User: How does a nanobody grip a site that mixes greasy side chains with acidic ones, when covering the first pays but burying an unpaired charge costs? The target is a mosquito (Culicidae) palmitoyl-protein hydrolase, or possibly one domain of it.

Target sequence: MRLIEKVFHPTGKTHVGTLIFFHGSGDTGNGLTEWIRFLLGRDMEFPHIRVVIPTAPVQPYAPMGGENSNVWFNRKRIEMDCPEIRTSLASIYDTVNEMLVREMAQGVPADKIIVGGFSMGGALALHTAYHLNRDLAGAFAISSFLNTGSIVYDSLDGVSQDERLPSLMMFHGERDTLVPPEWGQTTFDELAKLGVRGQFVPHRSAMHEIKKDQLLQVIKWANELIPEPKEPSPSPSPSPPPATTKKTAPAKRGKL

Starting nanobody: QVQLVESGGGLVQPGGSLRLSCAASGFPFSTFFMAWFRQAPGKEREGVSWLNPSGDRTTYVDSVKDRFTISRHNANNTVYLQMNMLKPEDTAIYYCAASFDAVAIRLVNDNNYWGQGTQVTVSS

Backbone model:
Amino acid sequence: MRLIEKVFHPTGKTHVGTLIFFHGSGDTGNGLTEWIRFLLGRDMEFPHIRVVIPTAPVQPYAPMGGENSNVWFNRKRIEMDCPEIRTSLASIYDTVNEMLVREMAQGVPADKIIVGGFSMGGALALHTAYHLNRDLAGAFAISSFLNTGSIVYDSLDGVSQDERLPSLMMFHGERDTLVPPEWGQTTFDELAKLGVRGQFVPHRSAMHEIKKDQLLQVIKWANELIPEPKEPSPSPSPSPPPATTKKTAPAKRGKL
Amino acid sequence: QVQLVESGGGLVQPGGSLRLSCAASGFPFSTFFMAWFRQAPGKEREGVSWLNPSGDRTTYVDSVKDRFTISRHNANNTVYLQMNMLKPEDTAIYYCAASFDAVAIRLVNDNNYWGQGTQVTVSS
């Protein structure tokens, strides 16, 4: 299935990497774009990284009493101990895999793709980077958690501690009462036990929300994972044959 | 800074109508879920009506269905509650609420932004 996408092309001449940013439950790609623009005062753009902000399909969402919403996957409740609905996850996995395939078909290798998101979108980013494709450059998640016994943990079980995994940044507001920061911390700690390297960055005053400084850290981190290429040196053209000169100075050793 | 300011409350006879307004500023209004809540004297704050960012999906508590209509004008950063067929039990302070999250807006919680409220009194 192809999702509606808000796309920001690289502002420079090269497409070195791609960053996919998943919105929270009930939002859209346009909504997240407006939120980012409000926080940064500009769109999230890079000279060399394509930014993709897709819109989730509309489907019934049990935490809203079964009402239709733009959500990546369904769940019975917003609780860590609530089991994941594996059939709902399987549906969105196919869609995300197709997105990754399309980006790689443009010449962007998996290790130059970053996925991330807010809330449910951040959870999807964790599923993408640690279940669907562990060759990705990195993942970020803002105000997100994984359920106890998540398929993500099963996928990471038995992976060697020396094996490279996508880099992780997790952010969480300390005042978040919808997704308590303990759930984010527990998620980070469990991923770290399974070999994921990264940082957990609390925000003292944030509630269940994105803050500007979190986005600035994502931008800085994305540039570290996917550096901007140096401009190529001007190629030397073959010199035309030297013009003859009337100089009569004594020849230096060598050619006439 | 996020601000929500309600207006349009007042005294009305049973069967009458009022239109509440909530002017919003300090956030990207078109990206927010919006709601009206109310609190009668001596009671807990309760949800009345909810609206998604685009304004095309609405929900109402059963006691106000077919009498109240929530709407939004994103160009004017304003949400409305049209209240018809008012009853004495509709007497309350009415609050505007906003949230980035579809589930959070359904709850009375600190993560929502709240207005100061406007009094509606339905009395003969």

Expert: It needs both close packing and partners for the polar groups it covers. Every structure here, and every verdict on whether binding rises, falls or holds, is computed rather than measured. Numbering is sequential along each chain, not an antibody scheme, and mutations are always in the binder.

User: In CDR1, Pro28 rests against the target's helical Phe38. What does P28L do?

Expert: It ranks lower than the start. No reliable pose emerges, so contacts cannot explain why.

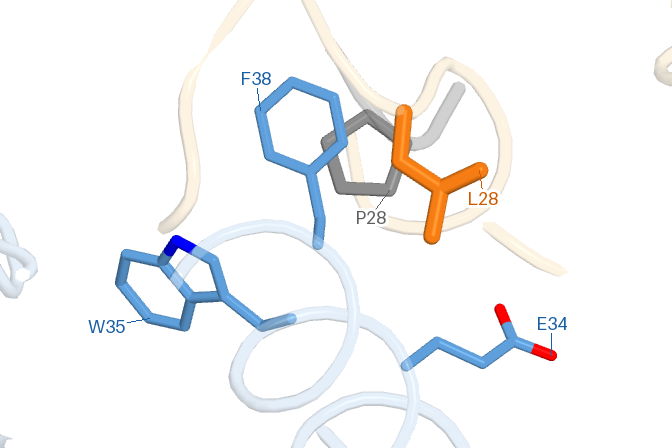
P28L near target Glu34, Trp35 and Phe38, with the old side chain gray, the new one orange and target residues blue. Each close-up shows one of several predicted models, with close polar atoms joined by dashes; the text counts only contacts that most of the models share.

User: Phe100 in CDR3 lies against target Trp35 and Glu209. How about F100L?

Expert: This is expected to reduce affinity. The pose is uncertain, but leucine may be a poor substitute for a flat ring beside tryptophan.

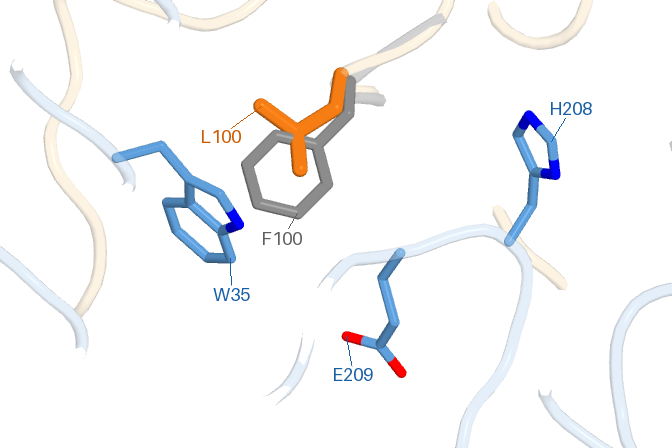
F100L near target Trp35, His208 and Glu209.

User: Leu107, also in CDR3, makes no consistent contact. What about L107R?

Expert: The variant ranks far higher and becomes the running best. Arg107 lies against target Leu178. Binder Asn111 gives up its hydrogen bonds to target Arg175 and Thr177, while the binder's Asp110 and Asn109 backbone now bond to Thr177. Asp110 also meets Leu178. Arginine's long stem can cover a hydrophobic residue while its charge stays in water, which may help reseat the loop.

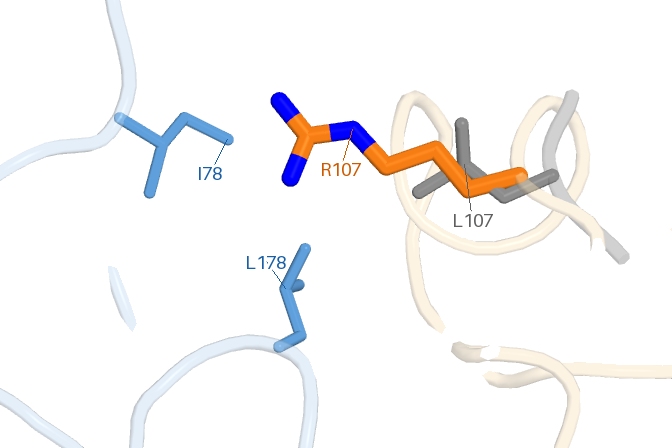
L107R near target Ile78 and Leu178.

User: Arg106 forms a salt bridge with target Glu67, and Asp110 contacts and hydrogen-bonds to target Thr177 and Leu178. What if R106I and D110S come together?

Expert: They rank far below the running best. Ile106 meets target Met64, Ser110 keeps only Leu178, and binder Thr59 loses its hydrogen bond to Glu67. The new packing probably cannot repay the lost polar pairings, though neither mutation is isolated.

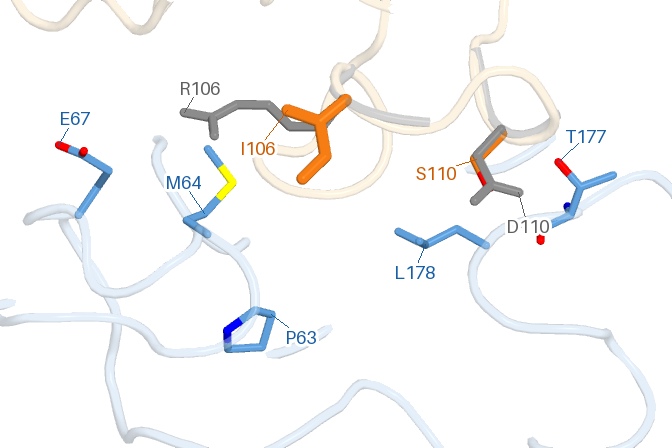
R106I and D110S near target Met64, Glu67, Thr177 and Leu178.

User: Take P28S with F100L, where proline touches target Phe38 and phenylalanine touches target Trp35 and Glu209.

Expert: A large reduction in affinity is expected. Ser28 contacts Trp35 and Phe38, and Leu100 keeps the ring's partners, but CDR2 loses packing against target Val58 and Glu67. Smaller side chains may cover the same partners less well.

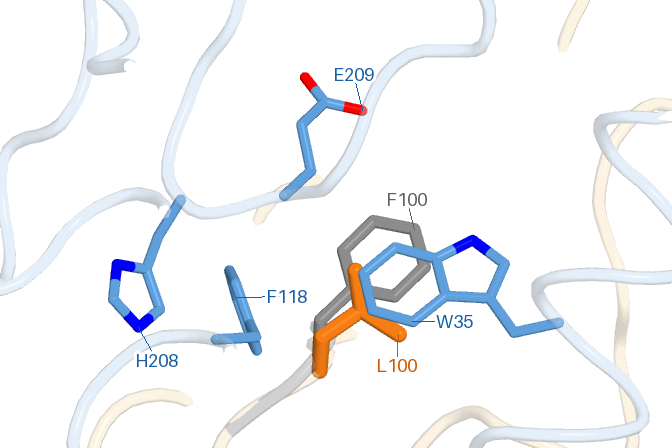
F100L near target Trp35, Phe118, His208 and Glu209.

User: And P28L, R107L and D110G? The old residues meet target Phe38, Leu178 and the Thr177–Leu178 pair, respectively.

Expert: That variant ranks lower. Leu28 reaches target Glu34 as well as Phe38, but Leu107 only grazes Leu178, and Gly110 hardly reaches Thr177. A looser hold on this target loop is a plausible cause.

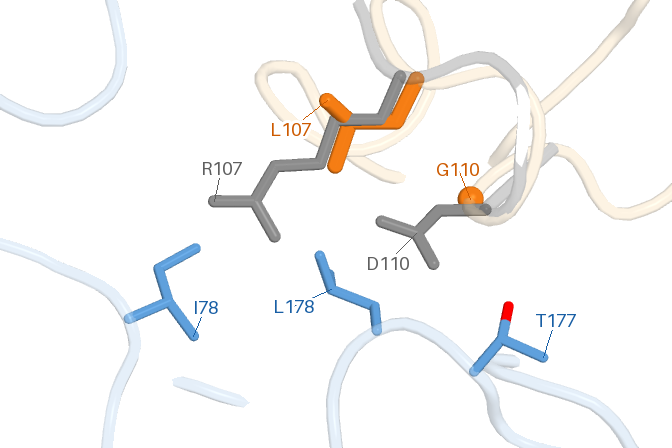
R107L and D110G near target Ile78, Thr177 and Leu178.

User: Val103 in CDR3 sits among target Tyr61, Pro63 and Ile78. How does V103I fare?

Expert: It ranks lower. Isoleucine keeps those neighbours and adds target Met64 and Leu178, so the contacts alone do not explain the drop. Perhaps the extra carbon crowds a space that valine already fills.

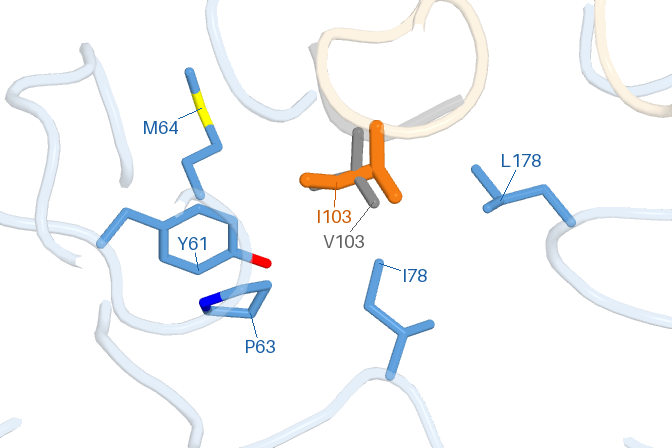
V103I near target Tyr61, Pro63, Met64, Ile78 and Leu178.

User: Phe33 in CDR1 covers target Gly26, Arg57 in CDR2 touches target Val58, and Asn109's backbone bonds to target Thr177. What of F33L, R57S and N109I together?

Expert: They are expected to reduce affinity sharply. With no dependable pose and several mutations at once, the cause stays open.

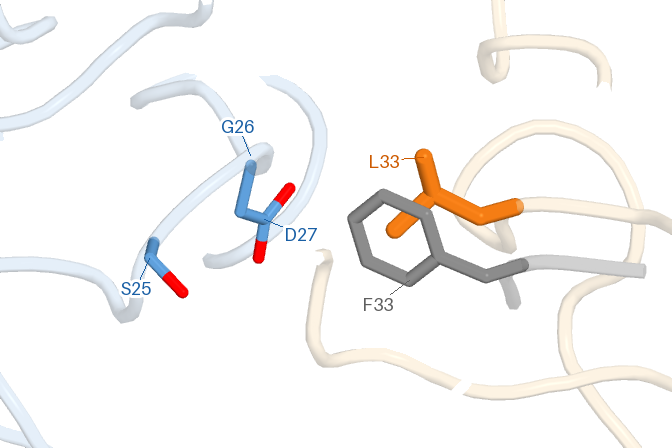
F33L near target Ser25, Gly26 and Asp27.

User: Next come G26R, R106G and Y113I. The binder's Gly26 brushes target Phe38, Arg106 pairs with target Glu67, and Tyr113 skims target Glu209.

Expert: This combination ranks far lower, and its placement is uncertain. Removing the salt bridge is a reasonable suspect, but the other mutations could contribute.

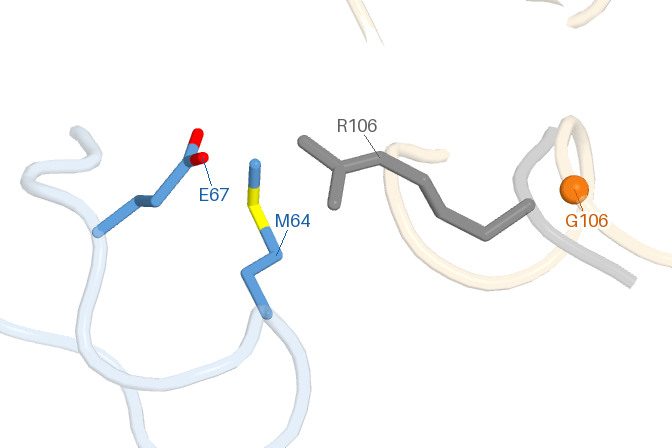
R106G near target Met64 and Glu67.

User: What about P28L with N111P? Pro28 contacts target Phe38, while Asn111 now only brushes target Met207.

Expert: The pair is expected to enhance affinity and becomes the running best. Leu28 spans target Glu34 and Phe38, while Pro111 remains at the fringe of Met207. Proline might stiffen CDR3 where asparagine's hydrogen bonds have already gone. P28L alone ranked lower in the starting design, so its effect may depend on context, or N111P may supply the gain.

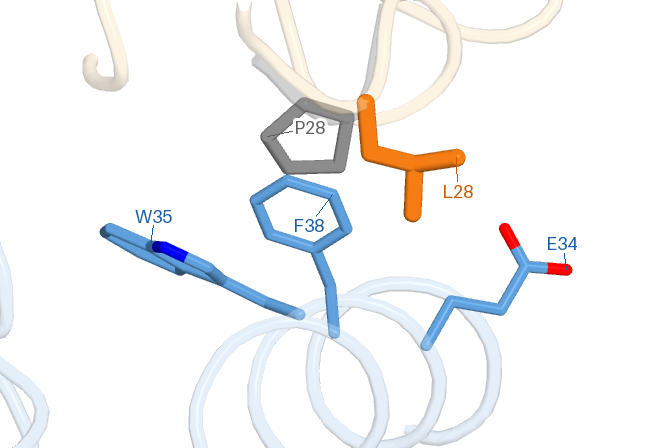
P28L near target Glu34, Trp35 and Phe38.

User: Arg57 now lightly touches target Val58, Asn68 and Asn70. What happens with R57E?

Expert: It ranks far lower, with no trustworthy pose. Reversing the charge near target Glu67 may cause repulsion, so even a lightly touching residue can matter.

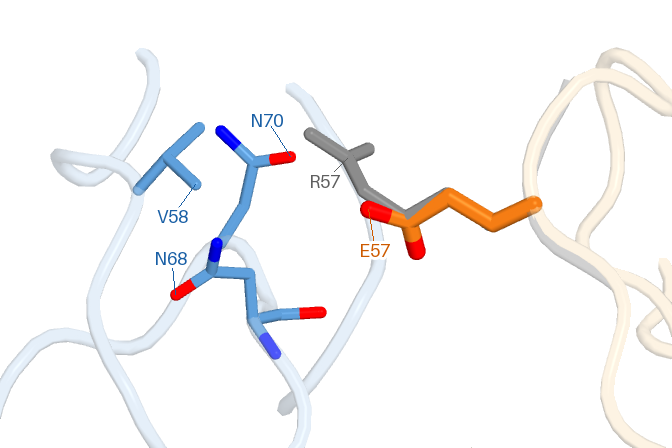
R57E, laid onto the earlier design's pose, near target Val58, Asn68 and Asn70.

User: Consider L28W with F100H. Leucine contacts target Glu34 and Phe38, and phenylalanine contacts target Trp35 and Glu209.

Expert: These are expected to reduce affinity. Trp28 keeps only Phe38, and His100 touches and hydrogen-bonds to Trp35 but leaves Glu209. Binder Phe27 also loses Trp35 and Phe38. Tryptophan's bulk may displace it, or histidine may be too polar for this patch.

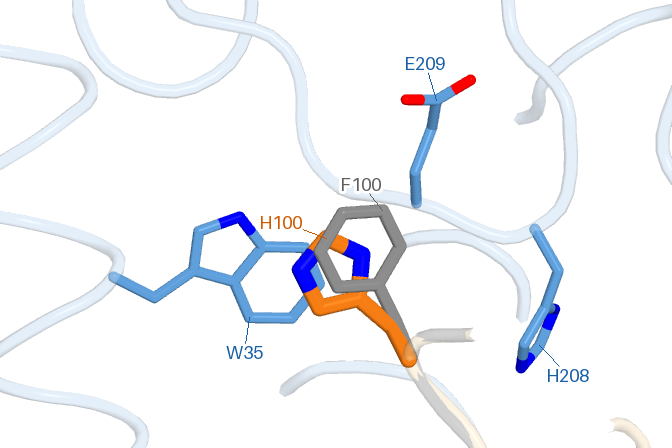
F100H near target Trp35, His208 and Glu209.

User: How about L28P, S99G and R107L? Leu28 meets target Glu34 and Phe38, Ser99 in CDR3 has no regular partner, and Arg107 covers target Leu178.

Expert: The variant ranks far lower. Pro28 keeps both partners and Gly99 has none, but Leu107 shifts to target Met64. Binder Phe27 and Thr31 leave target Trp35, and binder Thr59 loses its bond to target Glu67. Undoing the beneficial L107R probably contributes.

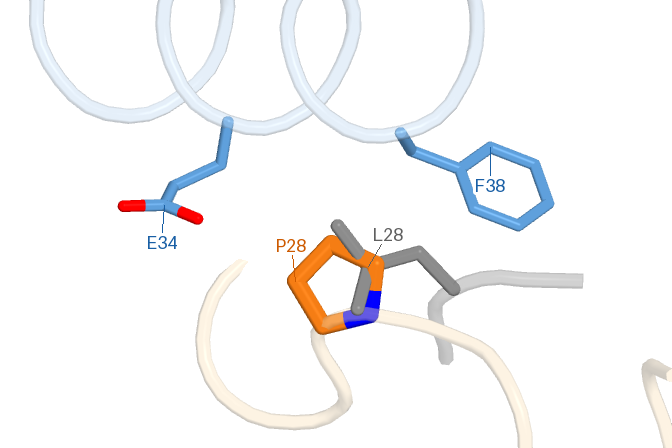
L28P near target Glu34 and Phe38.

User: Phe33 lies against target Gly26. What does F33V do alone?

Expert: It is expected to reduce affinity greatly. Val33 makes no lasting contact. Glycine leaves its backbone exposed for a flat ring to cover, and valine is probably too short to reach it.

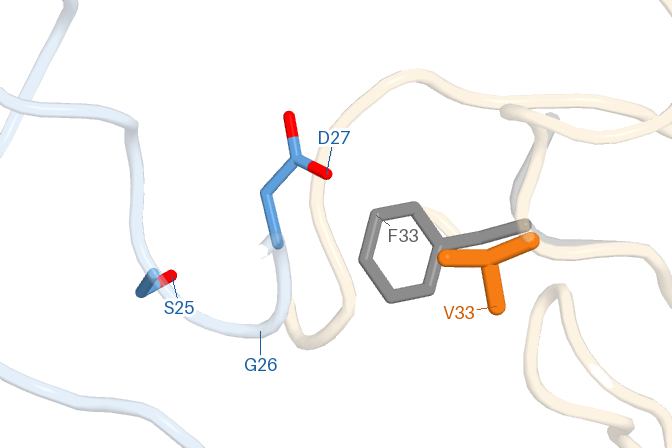
F33V near target Ser25, Gly26 and Asp27.

User: Now T31V, S99G and N109D. Thr31 in CDR1 touches target Trp35, Ser99 has no steady partner, and Asn109 bonds to target Thr177 through its backbone.

Expert: This variant ranks higher and takes over as the running best. Val31 contacts target Glu34 and Trp35, Gly99 stays unengaged, and Asp109 keeps the backbone bond. Binder Phe100 gains target Phe118, although contacts with target Tyr61 and His208 are lost. Replacing threonine's hydroxyl with a methyl may suit the tryptophan, but no mutation can be credited individually.

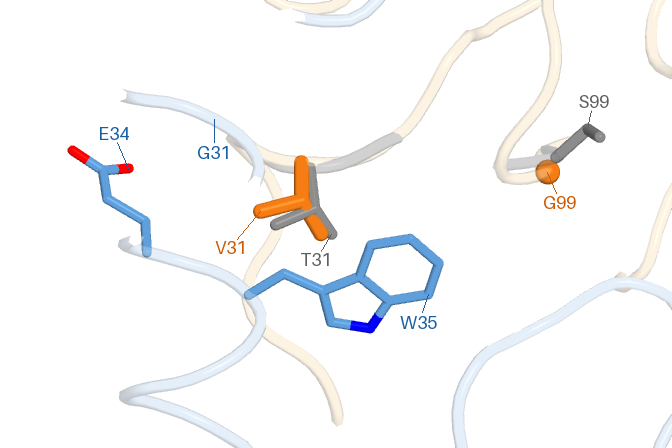
T31V and S99G near target Gly31, Glu34 and Trp35.

User: With Phe33 still on target Gly26, what about F33T?

Expert: It ranks far lower. Thr33 has no stable contact, binder Phe100 loses target Phe118, and binder Asn112 loses its hydrogen bond to the backbone of target His208. Threonine and valine share a short, branched shape, which suggests that lost reach matters more than polarity.

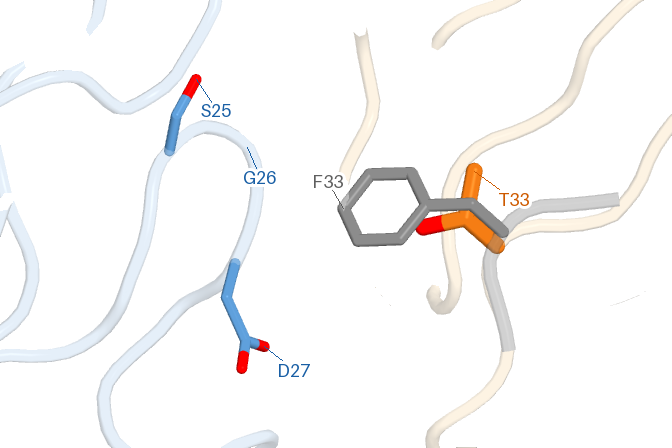
F33T near target Ser25, Gly26 and Asp27.

User: Which design comes out best overall?

Expert: The one carrying P28L, T31V, S99G, L107R, N109D and N111P. It ranks far above the start, with a confidently predicted interface.

Final sequence: QVQLVESGGGLVQPGGSLRLSCAASGFLFSVFFMAWFRQAPGKEREGVSWLNPSGDRTTYVDSVKDRFTISRHNANNTVYLQMNMLKPEDTAIYYCAAGFDAVAIRRVDDPNYWGQGTQVTVSS

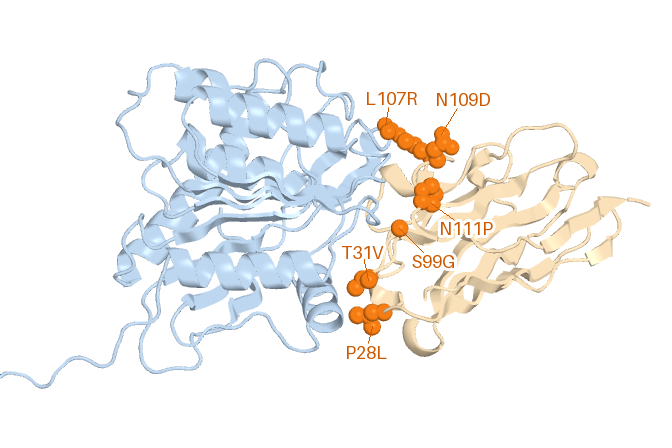
The final complex, with the target pale blue, the binder pale orange and side chains that differ from the start as orange spheres.

User: So what does this target want from a binder?

Expert: The predictions favor hydrophobic cover for the target helix bearing Trp35 and Phe38, supplied by binder Phe27, Leu28, Val31 and Phe100, though Leu28 and Val31 improve the ranking only alongside other mutations. They also favor an aromatic ring at binder position 33 over target Gly26, and a compact valine at 103 against target Pro63 and Ile78.

Around that packing, they favor binder Arg106 and Thr59 pairing with target Glu67, and binder Asp110 and the backbone at 109 bonding to target Thr177. Binder Arg107, against target Leu178, gives the clearest single gain.

They disfavor short side chains at binder position 33, leucine at 100 or 107, isoleucine at 103 and a negative charge at 57. Combinations that remove Arg106 or Asp110 also rank lower, even when the replacements find contacts of their own.